Client: The target is a bacterial OmpA-like domain-containing protein.

Target sequence: MALYLNFDPDKATLRPDAQPVLAEVQKLLADSPDLRLAVQGHTDNTSTPAHNQQLSEARAQAVVAALAQAGIAASRLQAAGFGQTKPLAENTTEAGKAKNRRVELVKL

Starting minibinder sequence: SEEEYQRKLREALRRAGDSIKNMFRRQGKSGVTRREFRKLKRRILKKFRKEFGEEIAERIEQLFDFYESVYFDN

Folding the sequences together gives this model.
């Protein structure tokens, strides 16, 4: 099961609605010292695969940086980007693309 | 408005997270079953759907599912 953080097109900057989600994630990580998370970046299909790979990696790193600023050791987080290869929704509509522009937080 | 959405989302996430923490605090981690956790999830989502609307309730469902995976999945 995953928790999602969404992004604007072509952006790796965190949206304002990411903050309350990350606050709850930080609390969970603090209360569960053995918990480790995969931080997995994703894109829609509106650019090249190479660009989208880089963008997805940058999105994952932005989330890692935010959690590190909250005091979470980087060794508890595994960041990776998947570009456009793992869509959550169809890329045929803007609503689907908006869902695909995301970082997933997944229990390891 | 976007500011109102952010305020409601922040409140909903905090209250859902606190409800989960309070359940585990009162009963201990080993004292909470997956069934009891899912009952809390259903009760909170029913209440929050009315109070905050469907979009925020979907975000809260994601939070509950994430907590379930942390506490009950290997």

Consultant: Every structure and every change in binding here is a prediction, not a measurement.

Client: Take V to I at position 70. In the binder's third helix, V70 rests against the target's L28 and L35 and makes a backbone hydrogen bond to its K107. Is predicted binding stronger or weaker?

Consultant: Neither; it is about equal, so the starting design stays. I70 keeps those contacts and also leans on K107, while the binder's S69 loses its backbone bond to that residue. The site seems to accept either branched hydrophobic side chain.

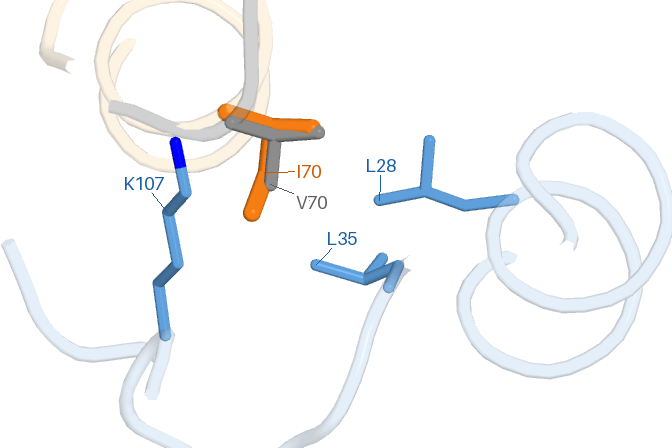
V to I at position 70, with the old side chain in gray, the new one in orange and the target's L28, L35 and K107 in blue. Dashes in these pictures mark polar contacts in a single prediction; a bond that most other predictions lack is treated as absent in the text.

Client: R14, in the binder's first helix, only grazes the target's E24. Evaluate the effect of R to K at position 14.

Consultant: There is no discernible effect on predicted affinity, and R14 stays. K14 sits near the target's K27, a like charge, but exchanging one positive residue for another at the margin probably changes little.

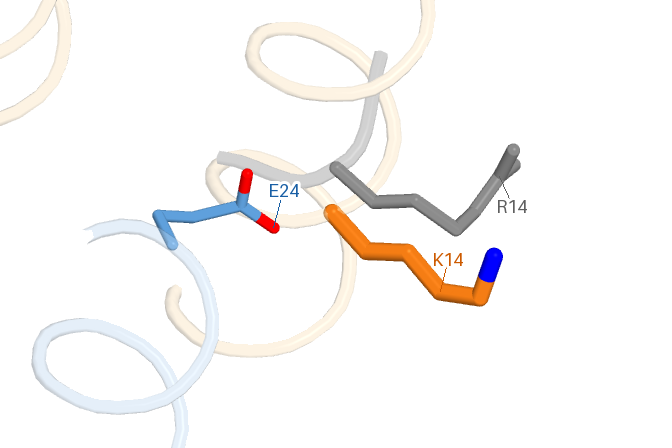
R to K at position 14, beside the target's E24.

Client: Y67, in the third helix, lies against the target's L28. What happens to affinity with Y to I at position 67?

Consultant: Predicted affinity rises sharply, making this variant the best design so far. I67 touches both L28 and E24 on the target's helix. Contacts shift elsewhere too: the binder's R10 gains the target's P16 and a hydrogen bond to Q19, while the binder's F66 loses the target's L37. A compact hydrophobic side chain may fit here better than a bulky ring, letting the whole binder settle differently.

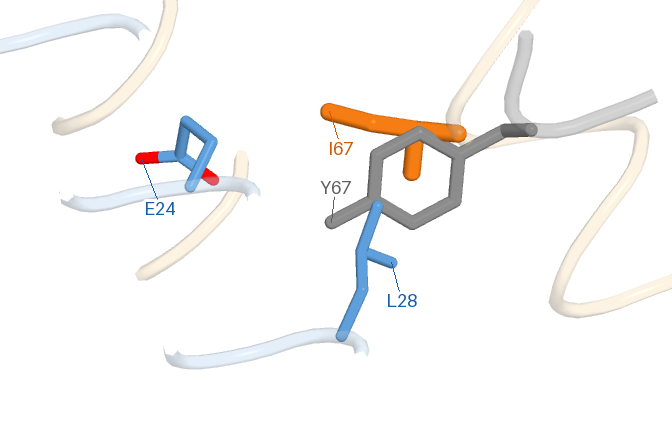
Y to I at position 67, with the target's E24 and L28.

Client: With I67 carried forward, consider G to E at position 17. This first-helix glycine hardly reaches the target's E24 and K27. Good idea or bad idea for binding?

Consultant: Bad idea; predicted binding drops steeply, so G17 stays. The new glutamate touches the target's P20 but lies close to its E24. The binder's R10 loses P20, and its E2 loses a salt bridge to the target's R15. Repulsion between the glutamates, added bulk, or both could be responsible.

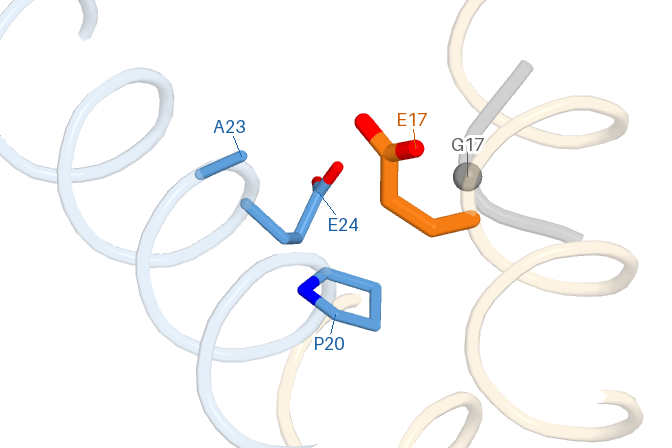
G to E at position 17, with the target's P20, A23 and E24.

Client: D73, in the binder's closing loop, now just brushes the target's K107. So if I introduce D to Y at position 73, does binding go down?

Consultant: Yes, it is predicted to drop, and D73 is kept. Y73 likewise makes only glancing contact with K107, and the binder's R10 loses its hydrogen bond to the target's Q19. Removing a negative charge near a lysine may cost something, though the local contacts show no clear cause.

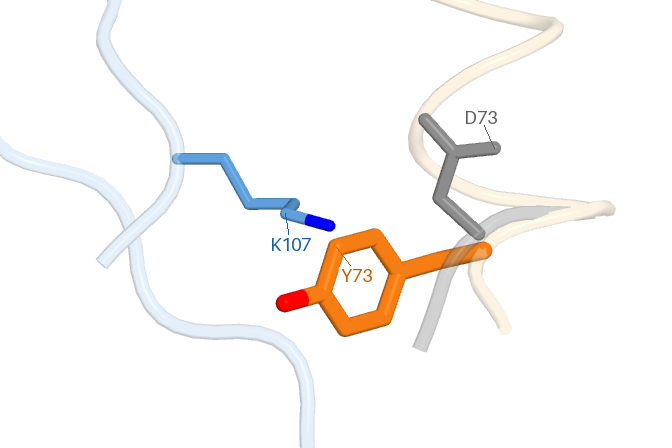
D to Y at position 73, beside the target's K107.

Client: The binder's R10 lies against the target's P16, D17 and P20, with hydrogen bonds to Q19 and the backbone of P16. With R to E at position 10, is binding stronger or weaker?

Consultant: Neither; the predictions put it about level, so R10 stays. E10 loses both hydrogen bonds but still touches the same three residues, and the binder's F66 picks up the target's M1. Since even a charge reversal is tolerated, covering this surface probably matters more than those bonds.

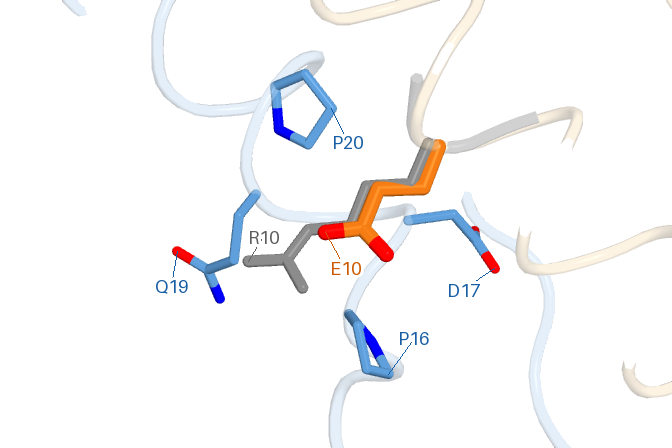
R to E at position 10, with the target's P16, D17, Q19 and P20.

Client: Q6, early in the first helix, contacts the target's R15 in the best design so far. How does Q to W at position 6 affect affinity?

Consultant: Computed affinity decreases greatly, and Q6 stays. W6 sits on the target's P16 and D17, while the binder's R10 loses both of them and its bond to Q19. A salt bridge from the binder's R59 to D17 and a backbone bond from its D73 to the target's K107 appear, without making up the loss. In this arrangement, the large ring may displace R10.

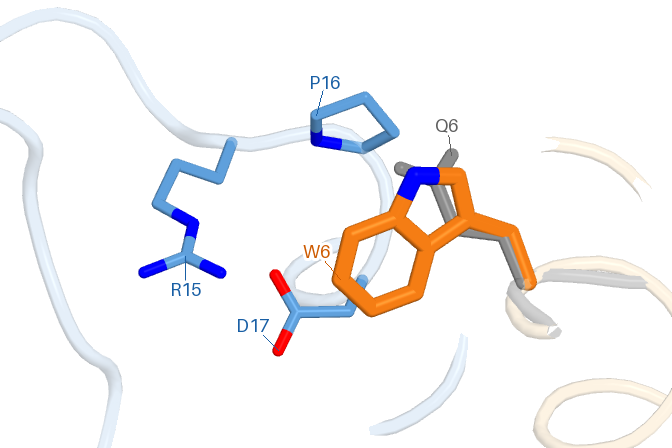
Q to W at position 6, with the old binder laid onto the new pose beside the target's R15, P16 and D17.

Client: Y71, in the third helix, touches the target's L28 and D31 and hydrogen bonds to D31. What happens with Y to W at position 71?

Consultant: Predicted affinity falls a long way, so Y71 stays. W71 still touches D31 but loses the hydrogen bond and L28, and the binder's F66 comes away from the target's L105. Tryptophan lacks the hydroxyl and is probably too broad to sit where tyrosine does.

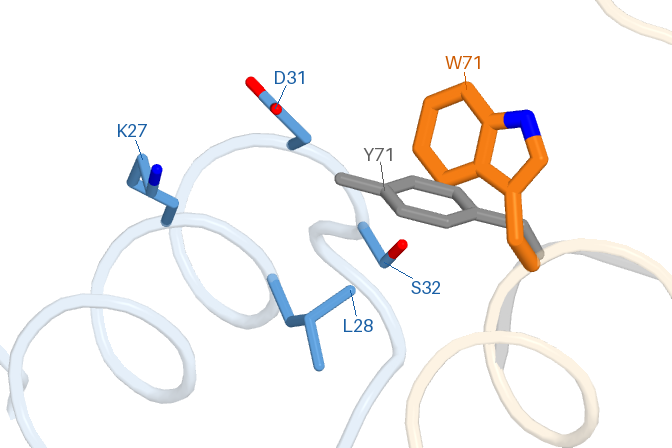
Y to W at position 71, with the target's K27, L28, D31 and S32.

Client: The binder's I67 sits against the target's E24 and L28. I to E at position 67: good idea or bad idea?

Consultant: Bad idea; modelled binding is far weaker, and I67 is kept. E67 reaches L28 but no longer E24, and several first-helix contacts rearrange. A carboxylate is probably a poor partner for a leucine and a nearby glutamate. Together with the tyrosine result, this suggests a preference for a side chain that is both nonpolar and modest in size.

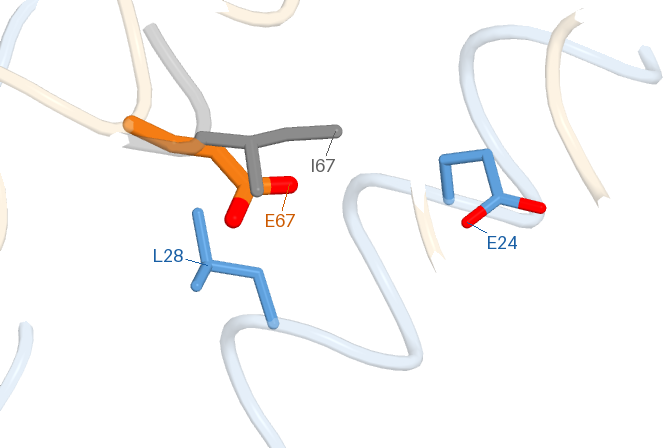
I to E at position 67, with the target's E24 and L28.

Client: K21, in the first helix, only skims the target's K27. If I introduce K to R at position 21, does binding go down?

Consultant: No, it is predicted to go up, and this variant becomes the best design so far. R21 forms a salt bridge with the target's E24 and lies along K27 despite their like charges. The binder's Q6 moves from the target's R15 to P16 and D17, which the binder's R10 gives up. Arginine's reach may help, but the local contacts and the wider shift come together, so the cause is uncertain.

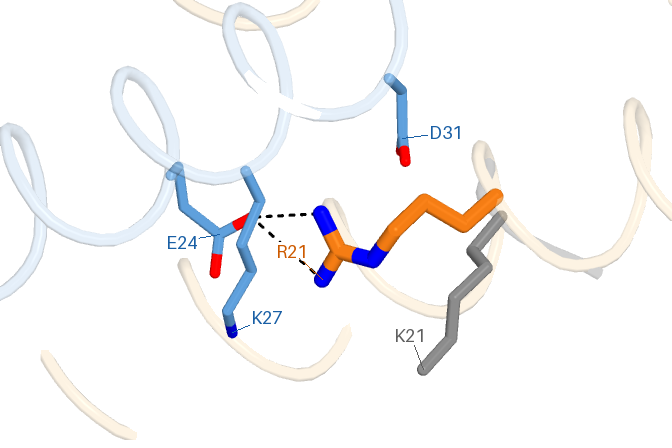
K to R at position 21, with the old binder laid onto the new pose beside the target's E24, K27 and D31.

Client: The binder now carries I67 and R21, with R21 pairing with the target's E24 and touching K27. Does R to N at position 21 make binding stronger or weaker?

Consultant: Neither; predicted binding is about equal, and R21 stays. N21 has no salt bridge and scarcely meets K27. The binder's Q6 returns to the target's R15, and its R10 regains P16 and D17. The salt bridge therefore appears dispensable, at least with asparagine here.

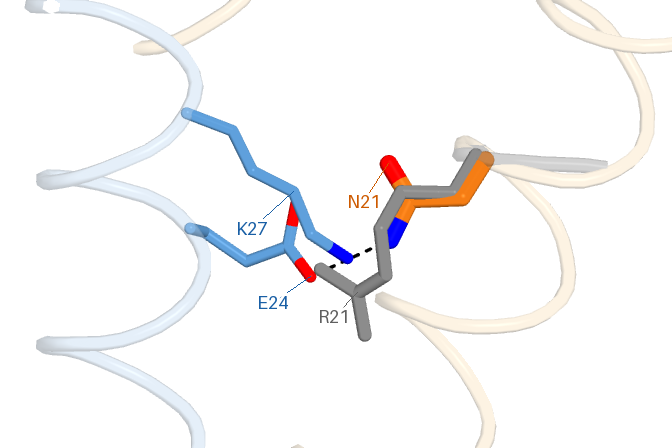
R to N at position 21, with the old binder laid onto the new pose beside the target's E24 and K27.

Client: In the best design so far, Q6 touches the target's P16 and D17 and hydrogen bonds to the D17 backbone. Evaluate Q to W at position 6 in this setting.

Consultant: There is no discernible effect on computed affinity, so Q6 stays. W6 touches only P16, and the binder's R10 gains a hydrogen bond to the target's Q19. The same substitution is very costly alongside K21. With R21, R10 is already off P16 and D17, so the ring may have less to disturb.

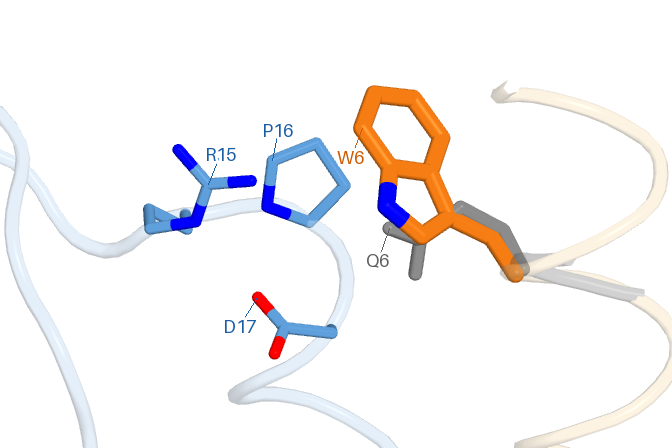
Q to W at position 6, with the target's R15, P16 and D17.

Client: R59, in the third helix, forms a salt bridge with the target's D17. What happens to affinity with R to S at position 59?

Consultant: Predicted affinity holds steady, and R59 stays. S59 makes no lasting contact with the target, while the binder's L9 gains the target's P20. The bridge seems to add little, as is common where water competes for charged groups.

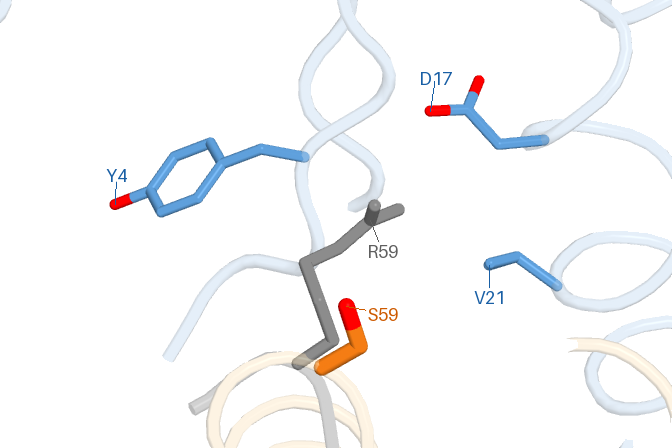
R to S at position 59, with the target's Y4, D17 and V21.

Client: One turn along that helix, Q62 rests on Y4 in a target strand. Is Q to R at position 62 a good idea or a bad one?

Consultant: Neither, really. Binding is expected to hold steady, so Q62 stays. R62 keeps Y4 and also reaches the target's L3, but that extra contact apparently brings no net benefit.

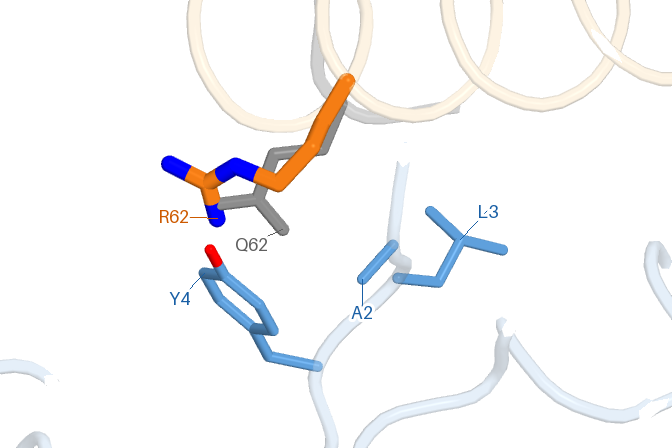
Q to R at position 62, with the target's A2, L3 and Y4.

Client: Back to the binder's R59 and its salt bridge to the target's D17. If I introduce R to G at position 59, does binding go down?

Consultant: No, it holds steady in the predictions, and R59 again stays. G59 has no persistent contact with the target. Glycine usually destabilizes a helix, so its acceptance, like that of serine, suggests that binding asks little of this side chain.

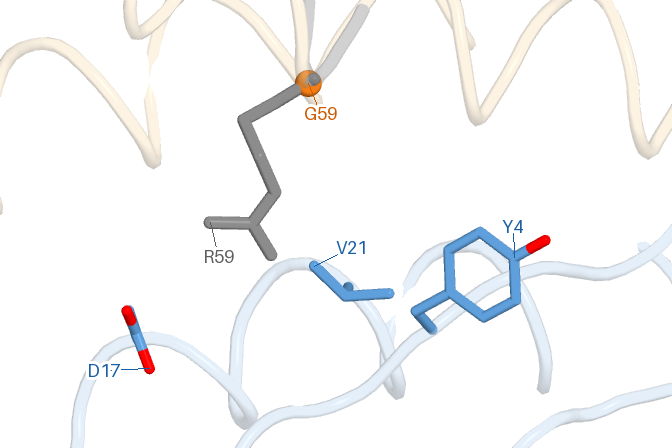
R to G at position 59, with the target's Y4, D17 and V21.

Client: The binder's R14 still only grazes the target's E24. Stronger or weaker with R to N at position 14?

Consultant: Neither; modelled binding is about equal, and R14 stays. N14 makes faint contact with the target's E24 and K27. With lysine and asparagine both tolerated, this position looks peripheral, with no need for a positive charge.

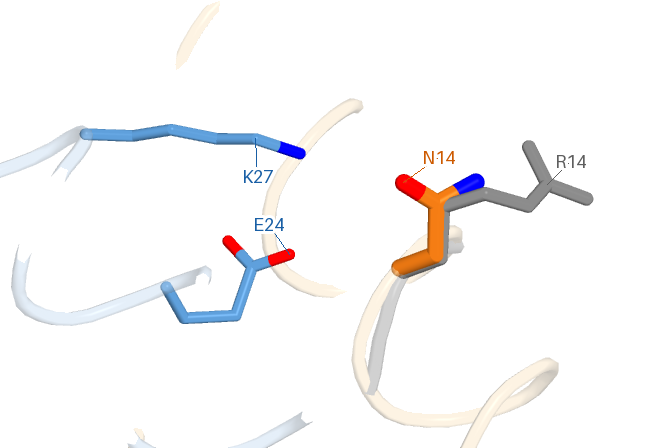
R to N at position 14, with the target's E24 and K27.

Client: The binder's R21 bridges to the target's E24 and lies along K27. What is the effect of R to Q at position 21?

Consultant: Predicted affinity decreases sharply, so R21 is kept. Q21 loses the bridge and only brushes K27. The binder's Q6 also loses the target's P16, and its V70 loses the backbone bond to the target's K107. Asparagine gives up the same bridge without penalty, so the local contacts don't explain why glutamine fares so much worse.

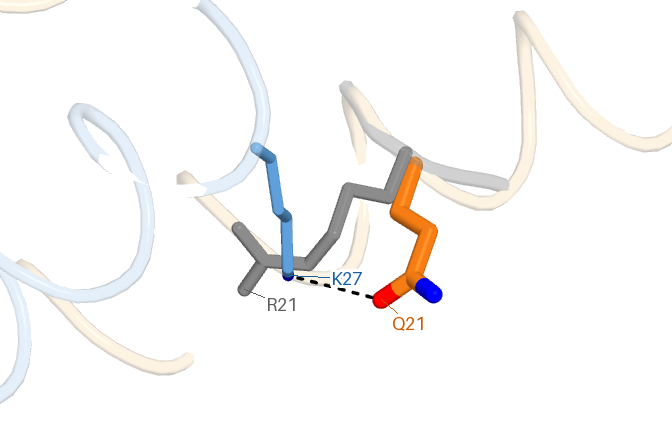
R to Q at position 21, beside the target's K27.

Client: N74, at the binder's C-terminus, is only just in reach of the target's K107. What happens with N to H at position 74?

Consultant: Computed affinity holds steady, and N74 stays. H74 makes no consistent contact with the target, and there is probably little to lose at this tip of the chain.

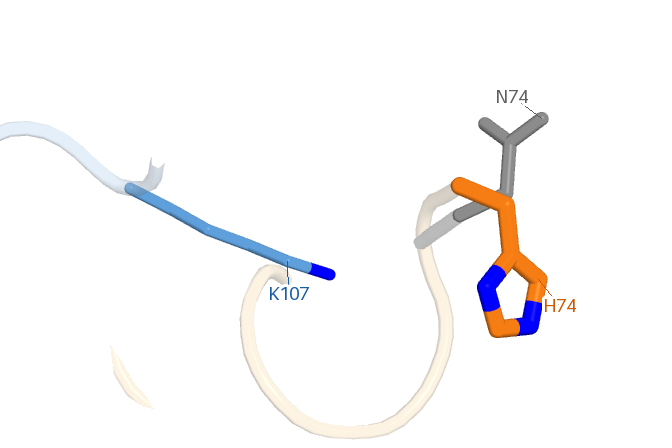
N to H at position 74, beside the target's K107.

Client: Which design comes out best overall?

Consultant: The variant with Y to I at position 67 and K to R at position 21. It is predicted to bind far better than the starting design, and its interface is modelled with confidence.

Its sequence: SEEEYQRKLREALRRAGDSIRNMFRRQGKSGVTRREFRKLKRRILKKFRKEFGEEIAERIEQLFDFIESVYFDN

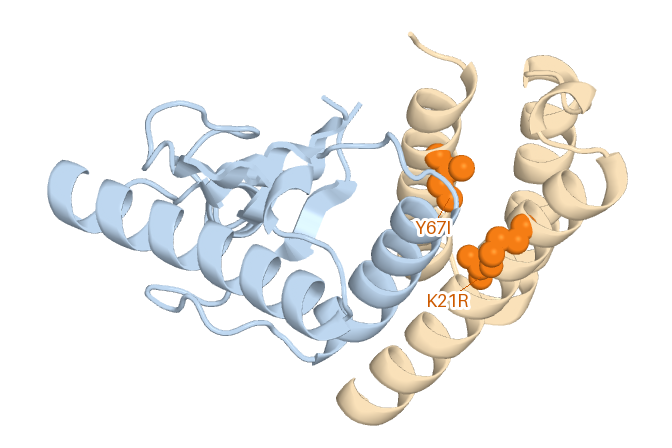
The whole final complex, with the target in pale blue, the binder in pale orange and the substituted side chains I67 and R21 as orange spheres.

Client: So what does this target want from a binder?

Consultant: The predictions favor a hydrophobic face on the third helix, with F66, I67, V70 and Y71 gathered around the target's L28. They prefer compact isoleucine to tyrosine or glutamate at 67 and tyrosine to tryptophan at 71, while 70 takes valine or isoleucine. F66 also reaches across the target's strands, though no variant tests it. Alongside, the binder's S69, V70 and D73 make backbone hydrogen bonds to the target's K107, and aspartate is favored over tyrosine at 73.

On the first helix, Q6, L9, R10 and L13 cover the target's P16, D17, P20 and V21. The predictions favor keeping glycine at binder position 17 over placing a glutamate near the target's E24. At binder position 21 they favor arginine, with asparagine about equal, lysine behind and glutamine one to avoid. Tryptophan at 6 is a risk that depends on the rest of the helix. Positions 10, 14, 59, 62 and 74 tolerate the substitutions tried, so a close fit around L28 appears to count for more than extra polar contacts at the edges.